Client: The target is a cupin domain-containing protein from Phyllobacteriaceae. Its site combines a helical stretch near the N terminus with neighbouring strands and loops, and the binder is an antibody Fv.

The target sequence: MTATEQFIVEDGPYALWSPARIEDMQANIWSGKVGTVLVSETETFRVWHISIAPGERLPFHRHVLDYFWTVLSNGRARSHYEGGAVRETTYCAGDTRHFSFAPGEHMVHDLENVGDETLVFVTVEMKAGKNAPLAL

The starting design: VH: QVQLQQSGAELMKPGASVKISCKATGYSFNMDAIEWVKQRPGHGLEWIGEIVMGDGESNYNEKFKGKATFTADTSSNTAYMQLSSLTSEDSAVYYCARDNPFSAKPISYWGQGTSVTVSS VL: DIKMTQSPSSMYASLGERVTITCKASQDIYLFLSWFQQKPGKSPKTLIYRATTLDDGVPSRFSGSGSGQDYSLTISSLEYEDMGIYYCLQGFSYPRTFGSGTKLEIK

Structure prediction before any mutation:
Amino acid sequence: MTATEQFIVEDGPYALWSPARIEDMQANIWSGKVGTVLVSETETFRVWHISIAPGERLPFHRHVLDYFWTVLSNGRARSHYEGGAVRETTYCAGDTRHFSFAPGEHMVHDLENVGDETLVFVTVEMKAGKNAPLAL
Amino acid sequence: QVQLQQSGAELMKPGASVKISCKATGYSFNMDAIEWVKQRPGHGLEWIGEIVMGDGESNYNEKFKGKATFTADTSSNTAYMQLSSLTSEDSAVYYCARDNPFSAKPISYWGQGTSVTVSS
Amino acid sequence: DIKMTQSPSSMYASLGERVTITCKASQDIYLFLSWFQQKPGKSPKTLIYRATTLDDGVPSRFSGSGSGQDYSLTISSLEYEDMGIYYCLQGFSYPRTFGSGTKLEIK
Repeated sequence: MTATEQFIVEDGPYALWSPARIEDMQANIWSGKVGTVLVSETETFRVWHISIAPGERLPFHRHVLDYFWTVLSNGRARSHYEGGAVRETTYCAGDTRHFSFAPGEHMVHDLENVGDETLVFVTVEMKAGKNAPLAL
Repeated sequence: QVQLQQSGAELMKPGASVKISCKATGYSFNMDAIEWVKQRPGHGLEWIGEIVMGDGESNYNEKFKGKATFTADTSSNTAYMQLSSLTSEDSAVYYCARDNPFSAKPISYWGQGTSVTVSS
Repeated sequence: DIKMTQSPSSMYASLGERVTITCKASQDIYLFLSWFQQKPGKSPKTLIYRATTLDDGVPSRFSGSGSGQDYSLTISSLEYEDMGIYYCLQGFSYPRTFGSGTKLEIK
């Protein structure tokens, strides 16, 4: 089963964002905390767990490392991106997605649980890539 | 290198329709937005709207609803704008521009412009 | 719609002078403002985005500043190639809206 993504661009790009959400993005533009808890780190990997209760969110964070996630729950989430995009995704347990970054490339977004189940992910960052890891 | 290549100038009769193309080369982002901008002599720049290439979602300036229609062909990386029921007020240069909705750098590349002239 | 009030509508300046062009938004736009330059017969060229960040290849004599509703573009030392029309654009809310433009002429 593959996660289904929907691009949401209504009344945007930033006008429907609360001032608090805009401020959270600005405050966390350099945050390398891409999950709820860092559960393991080696020379080559950072392994994160993500757990987001219904109505809660993972604050804005910056991806610079190649990474993948596996979702362990069903659910729906909404992500707001630095460039103004809003994307809603429906997850099925077991869904896995890989991301890679060119030198100097990054992505900044949040993750909000808009469903009625707790969203649970494992996220693995690969440190031996084209960009230096962000300090934690 | 990112480039936006627009279709050539059009001489049109009132009441007709015209379709302008904007082909993007030099990148493979399928979630880019293509912005459409109108410029009449002496009237500055006016935002018509945008289309997200990957899913075809469109946002129109209310002033252009019913006038402009956006489409996209992701296999050829080309966006289109159709202008319907042309009048002399539609005579303008039309630009496409690339927006990256995932980064901090909106509207970073501009097409060369397409002149549309509607004869009386 | 967010109204962008751009001033001056036109100006004359000498080579080497410091030039400032302003845009005022009808509401807070949270730094989501871009500046463009357009020379006669050419497409617009992006100069600055997110209020203060220079686009790639833009000379360092250009700078942007401001917050809230009030934004400025400054050319620290005017050069001949800077002649043209300058526009601001707010990207905070749909419809995106341009300022009316500032024609910069060199004497």

Consultant: Whether a mutation strengthens or weakens binding is a computed prediction, as are the structures, with no measurement to confirm either. Antibody residues carry HC for heavy chain or LC for light chain, and all others belong to the target. Numbering is sequential along each chain.

Client: The first step puts tyrosine in place of both LC Phe32 and LC Phe92. The former rests on Tyr14 and Met25, the latter on Tyr14, Ala15 and Ile22. What happens?

Consultant: Predicted affinity falls, so the start remains the working design. LC Tyr32 loses Met25, while LC Tyr92 loses Ile22 and the backbone hydrogen bond to Ala15. An added hydroxyl may sit poorly on this greasy helical patch, though this step cannot say which one matters.

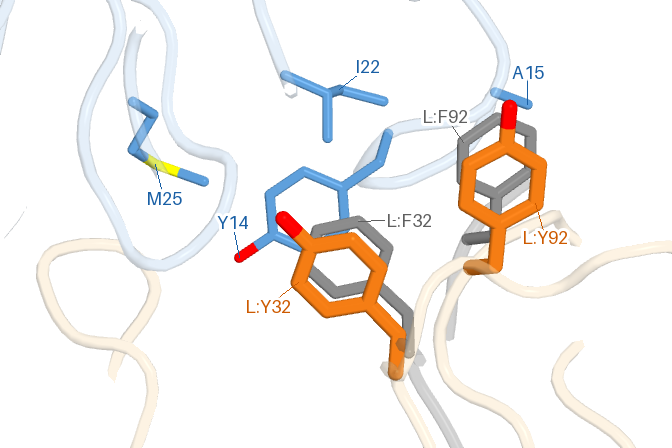
Tyrosine in place of LC Phe32 and LC Phe92, with old side chains gray, new ones orange, and target Tyr14, Ala15, Ile22 and Met25 blue. These views use one predicted model apiece and draw its polar contacts as dashes; some don't hold up in repeat predictions, and the text doesn't count them.

Client: What about alanine in place of HC Glu57, which has no lasting contact with the target?

Consultant: Predicted affinity hardly moves, and the mutation is not kept. Alanine makes no lasting contact either, which probably explains the indifference, although HC Ser103 loses its backbone hydrogen bond to Gly83.

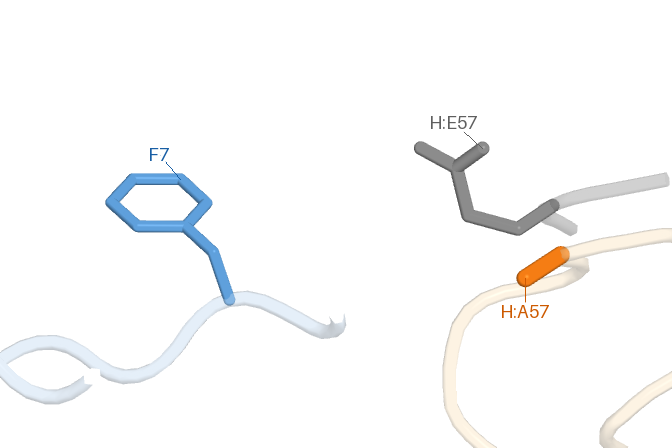
Alanine in place of HC Glu57, shown with target Phe7.

Client: Next come threonine in place of HC Ser103, whose backbone bonds to Gly83, and phenylalanine in place of LC Tyr94, which lies against Asp11, Gly12 and Pro13.

Consultant: The pair comes out ahead in the prediction, and both join the working design. HC Thr103 only grazes Glu82, Gly83 and His106, while LC Phe94 keeps the tyrosine's partners. A ring without a hydroxyl may be easier to bury against that loop, but the contacts do not show which mutation is responsible.

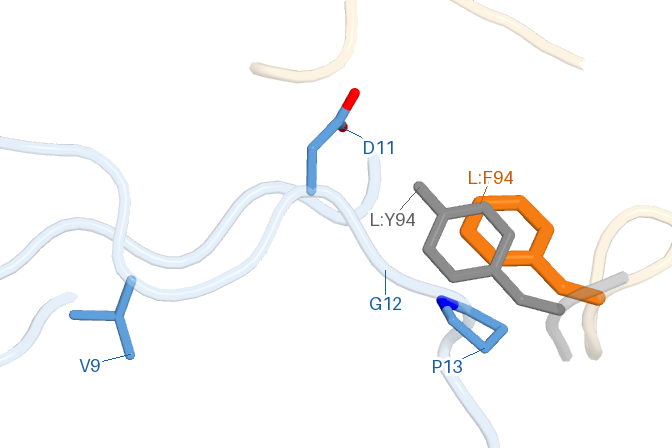
Phenylalanine in place of LC Tyr94, shown with target Asp11, Gly12 and Pro13.

Client: And arginine in place of HC Asn100, with phenylalanine in place of LC Tyr30? The asparagine brushes Gly83. The tyrosine leans on Ile22 and has a backbone hydrogen bond to Gln26.

Consultant: They come out about level in the prediction, so neither is kept. Both new residues repeat the old contacts, suggesting that the tyrosine's hydroxyl is dispensable and the arginine finds no partner for its charge.

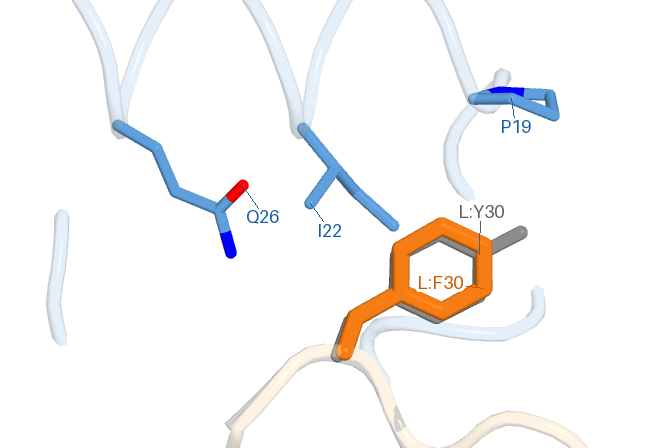
Phenylalanine in place of LC Tyr30, shown with target Pro19, Ile22 and Gln26.

Client: Suppose lysine goes in place of that same LC Tyr30, and methionine in place of HC Phe102, which nestles among Ile8, Tyr81, Ala85 and Arg87.

Consultant: That is expected to hurt, and the working design stands. HC Met102 keeps Tyr81 and Arg87 but loses Ile8 and Ala85, while HC Met31 settles against Arg87. LC Lys30 preserves the tyrosine's contacts. The likelier cause is a flexible chain failing to fill the ring's space at HC 102, though the lysine may contribute.

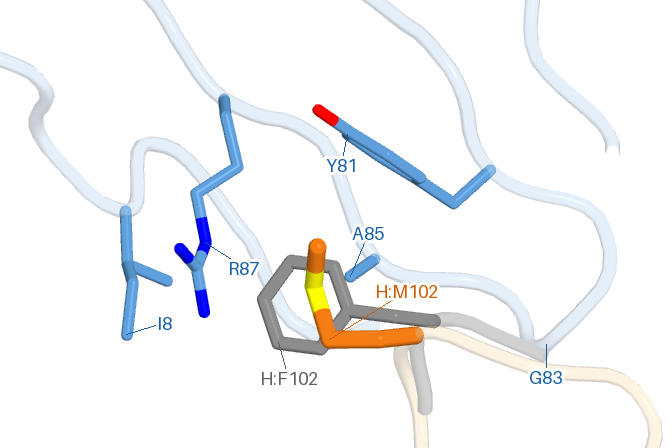
Methionine in place of HC Phe102, shown with target Ile8, Tyr81, Ala85 and Arg87.

Client: How about isoleucine in place of HC Met31, which skims Ile8 and Arg87, again with phenylalanine in place of LC Tyr30 beside Ile22 and Gln26?

Consultant: The combination is predicted to be harmless but no improvement, and is left behind. HC Ile31 sits against Ile8, and LC Phe30 holds the same partners as before. Closer hydrophobic contact from HC 31 seems to add little.

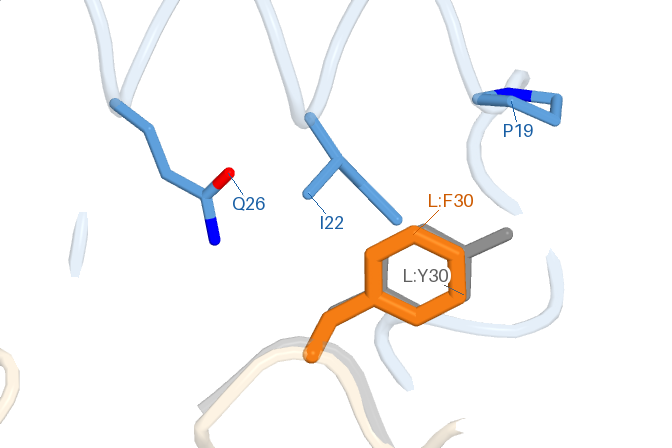
Phenylalanine in place of LC Tyr30, with target Pro19, Ile22 and Gln26 drawn.

Client: Now take aspartate in place of HC Met31, with its light touch on Ile8 and Arg87, and asparagine in place of HC Asp32, which has no stable contact.

Consultant: This design is more likely to bind, by the model, and both mutations carry forward. Neither new residue holds a contact with the target, so the contacts do not explain it. Moving the negative charge may suit nearby Arg87, but that is conjecture, and neither mutation can take the credit alone.

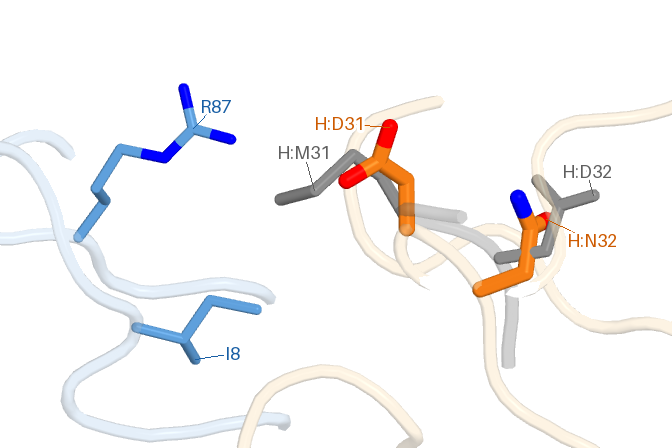
Aspartate in place of HC Met31 and asparagine in place of HC Asp32, shown with target Ile8 and Arg87.

Client: In this working design, HC Thr103 bonds backbone to backbone with Gly83. What does serine in place of HC Thr103 do by itself?

Consultant: Predicted affinity stays about the same, and threonine remains. Serine makes the same bond, which needs no methyl group. This suggests that LC Phe94 supplies the earlier gain it shares with HC Thr103, although the surrounding sequence now differs.

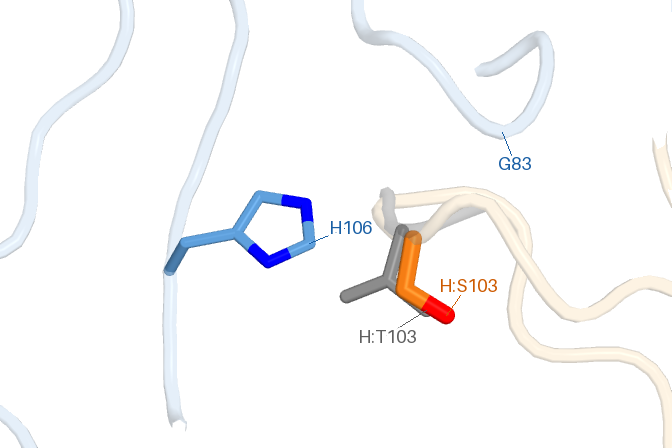
Serine in place of HC Thr103, shown with target Gly83 and His106.

Client: Then glutamine in place of HC Pro101 and histidine in place of HC Phe102? The proline touches Asp11 and pairs its backbone with Gly84 and Ala85. The phenylalanine meets Ile8, Tyr81, Ala85 and Arg87.

Consultant: The pair comes out behind in the prediction and is dropped. HC Gln101 bonds to the backbones of Asp11 and Gly83, giving up Gly84 and Ala85, and HC His102 retains only Tyr81. HC Asp55 moves near Ile8 and Asp11, while HC Glu50 and HC Asp99 no longer crowd Asp11. Proline may shape the loop, and a smaller, polar ring probably covers this surface less well.

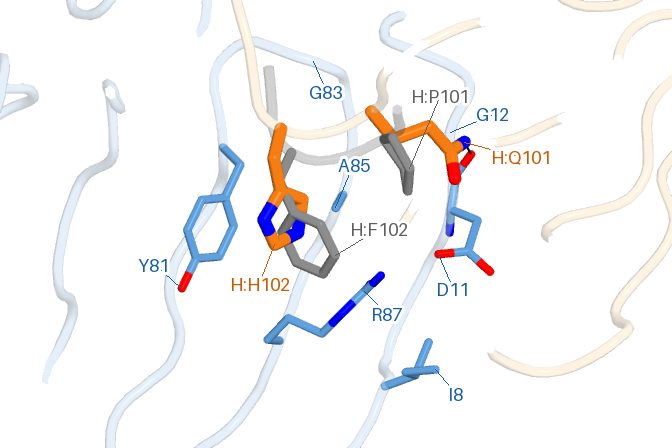
Glutamine in place of HC Pro101 and histidine in place of HC Phe102, shown with target Ile8, Asp11, Tyr81, Ala85 and Arg87.

Client: HC Glu50 lies near Asp11, another negative charge. What of tyrosine in place of HC Glu50, plus threonine in place of HC Pro101, the partner of Asp11, Gly84 and Ala85?

Consultant: Together they are predicted to be harmful, so neither stays. HC Tyr50 rests on Asp11 and bonds to its backbone, and HC Thr101 keeps the proline's backbone bonds. However, HC Phe102 loses Ile8, and HC Glu57 approaches Asp11 as HC Asp99 leaves it. The loops may shift enough to outweigh the new hydrogen bond, with either mutation a possible cause.

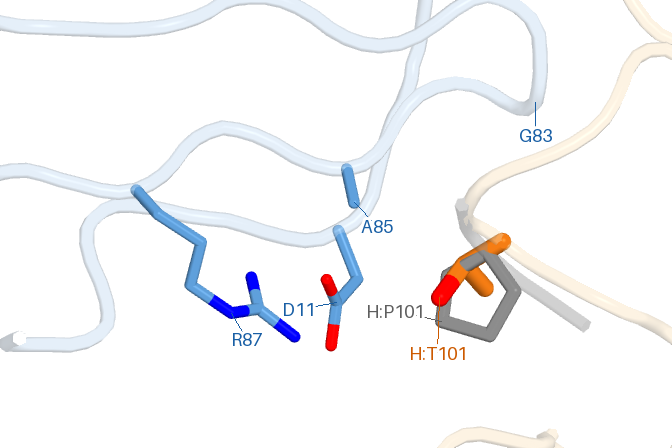
Threonine in place of HC Pro101, shown with target Asp11, Gly83, Ala85 and Arg87.

Client: Consider leucine in place of LC Phe92 and tryptophan in place of LC Ser93. The ring covers Tyr14, Ala15 and Ile22, and the serine just reaches Pro13 and Ala15.

Consultant: By the model, that design is less likely to bind, and it is set aside. LC Leu92 keeps its packing and backbone bond with Tyr14 but loses Ala15 and Ile22. LC Trp93 picks up Ala15, while HC Glu50, HC Val52 and HC Asp99 draw away from Asp11. Leucine may be too small to span the patch, or the bulky tryptophan may disturb the fit.

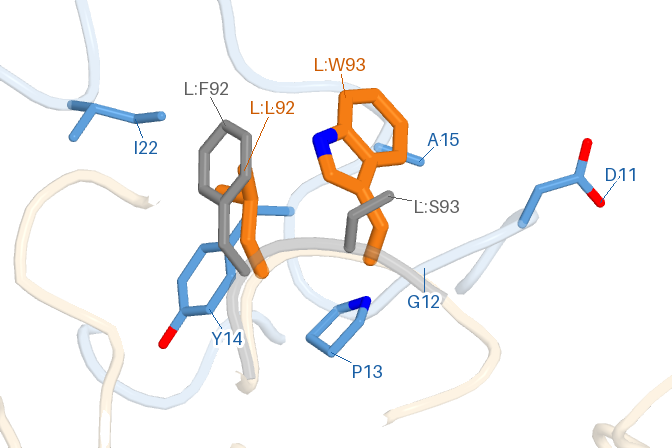
Leucine in place of LC Phe92 and tryptophan in place of LC Ser93, shown with target Pro13, Tyr14, Ala15 and Ile22.

Client: What follows from arginine in place of HC Thr103, bonded to Gly83, with leucine in place of LC Phe32, which now contacts Tyr14, Ile22 and Met25?

Consultant: Predicted affinity falls sharply, and the working design is unchanged. HC Arg103 trades the Gly83 bond for contact with target Phe101, Glu105 and Met107, including a salt bridge to Glu105. LC Leu32 reaches only Tyr14, and HC Pro101 and HC Asp99 part from Asp11. Lost coverage of the helix plausibly costs more than the salt bridge returns, though arginine may also displace its own loop.

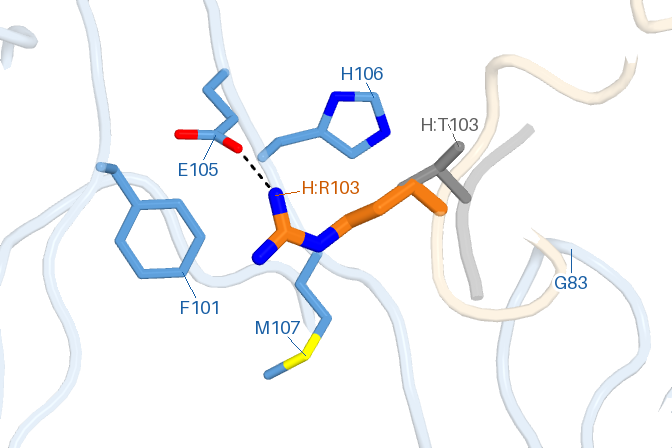
Arginine in place of HC Thr103, shown with target Gly83, Phe101, Glu105 and Met107.

Client: And aspartate in place of LC Leu31, which grazes Gln26, with tyrosine in place of LC Phe92 on Tyr14, Ala15 and Ile22?

Consultant: Little change in affinity is expected, and neither is adopted. LC Asp31 still only grazes Gln26. LC Tyr92 loses Ile22 but keeps its packing and backbone bonds with Tyr14 and Ala15. Tyrosine thus seems tolerable here, which casts suspicion on LC Tyr32 in the first step, alone or in combination.

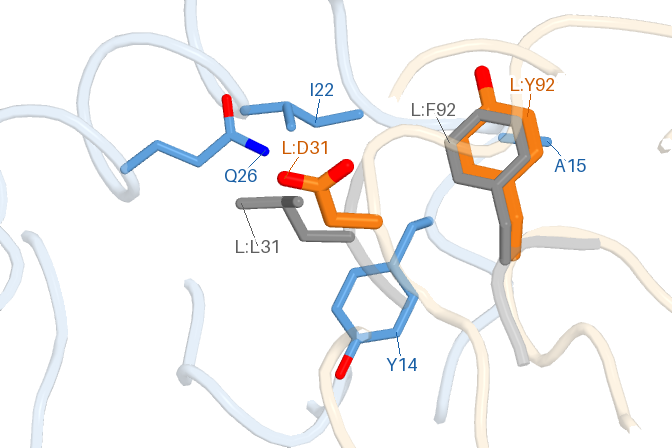
Aspartate in place of LC Leu31 and tyrosine in place of LC Phe92, shown with target Tyr14, Ala15, Ile22 and Gln26.

Client: What about glutamate in place of HC Gly54, which has no persistent contact with the target?

Consultant: Predicted affinity rises, and the mutation joins the working design. HC Glu54 lies against Ile8 and forms a salt bridge with Arg87. HC Asp55 also reaches Ile8, though it nears the like charge of Asp11, from which HC Glu50, HC Asp99 and HC Pro101 withdraw. This lone mutation earns the credit, probably because glutamate supplies both reach and a complementary charge.

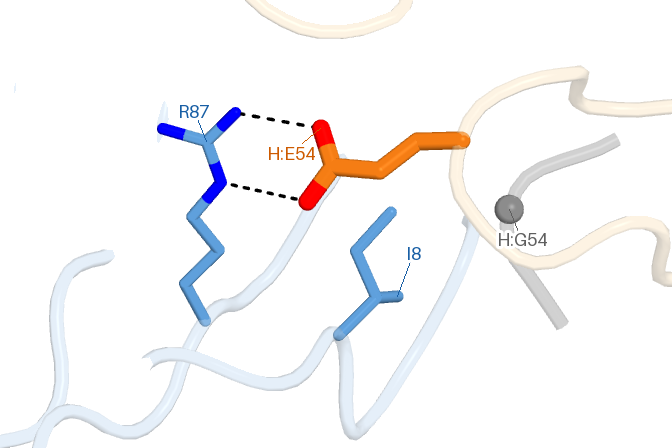
Glutamate in place of HC Gly54, shown with target Ile8 and Arg87.

Client: Which design is best overall?

Consultant: That working design, which comes out far ahead of the start in the prediction and has a confidently modelled interface. It carries HC Asp31, HC Asn32, HC Glu54, HC Thr103 and LC Phe94.

Its sequence: VH: QVQLQQSGAELMKPGASVKISCKATGYSFNDNAIEWVKQRPGHGLEWIGEIVMEDGESNYNEKFKGKATFTADTSSNTAYMQLSSLTSEDSAVYYCARDNPFTAKPISYWGQGTSVTVSS VL: DIKMTQSPSSMYASLGERVTITCKASQDIYLFLSWFQQKPGKSPKTLIYRATTLDDGVPSRFSGSGSGQDYSLTISSLEYEDMGIYYCLQGFSFPRTFGSGTKLEIK

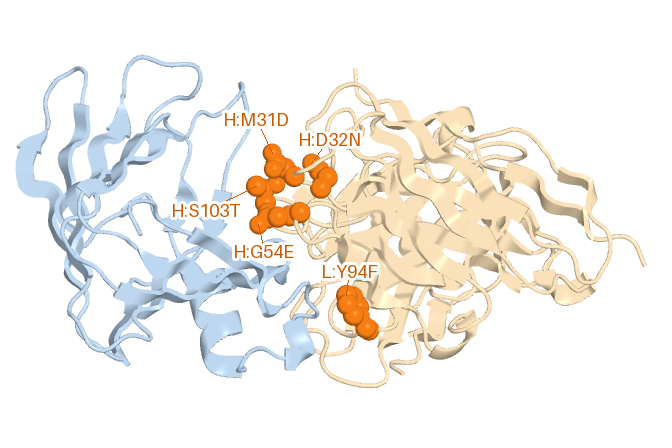
The whole final complex, with the target pale blue, the binder pale orange and side chains that differ from the start as orange spheres.

Client: So what does this target want from a binder?

Consultant: The predictions favor aromatic rings on its hydrophobic surfaces: phenylalanine at LC 32 against Tyr14, Ile22 and Met25, phenylalanine or perhaps tyrosine at LC 92, phenylalanine at LC 94 over Gly12 and Pro13, and phenylalanine at HC 102 among Ile8, Tyr81, Ala85 and Arg87. They also favor keeping HC Pro101, with its backbone bonds to Gly84 and Ala85, and placing glutamate at HC 54 opposite Arg87. HC Asp31 and HC Asn32 are favored as a pair. LC Arg50 forms a modelled salt bridge with Glu82, though no step tests it.

LC 30 appears to accept tyrosine or phenylalanine, and HC 103 serine or threonine. The predictions, drawn here from paired mutations, argue against smaller side chains at LC 32, LC 92 and HC 102, and against gaining a hydrogen bond or salt bridge at the expense of that aromatic packing.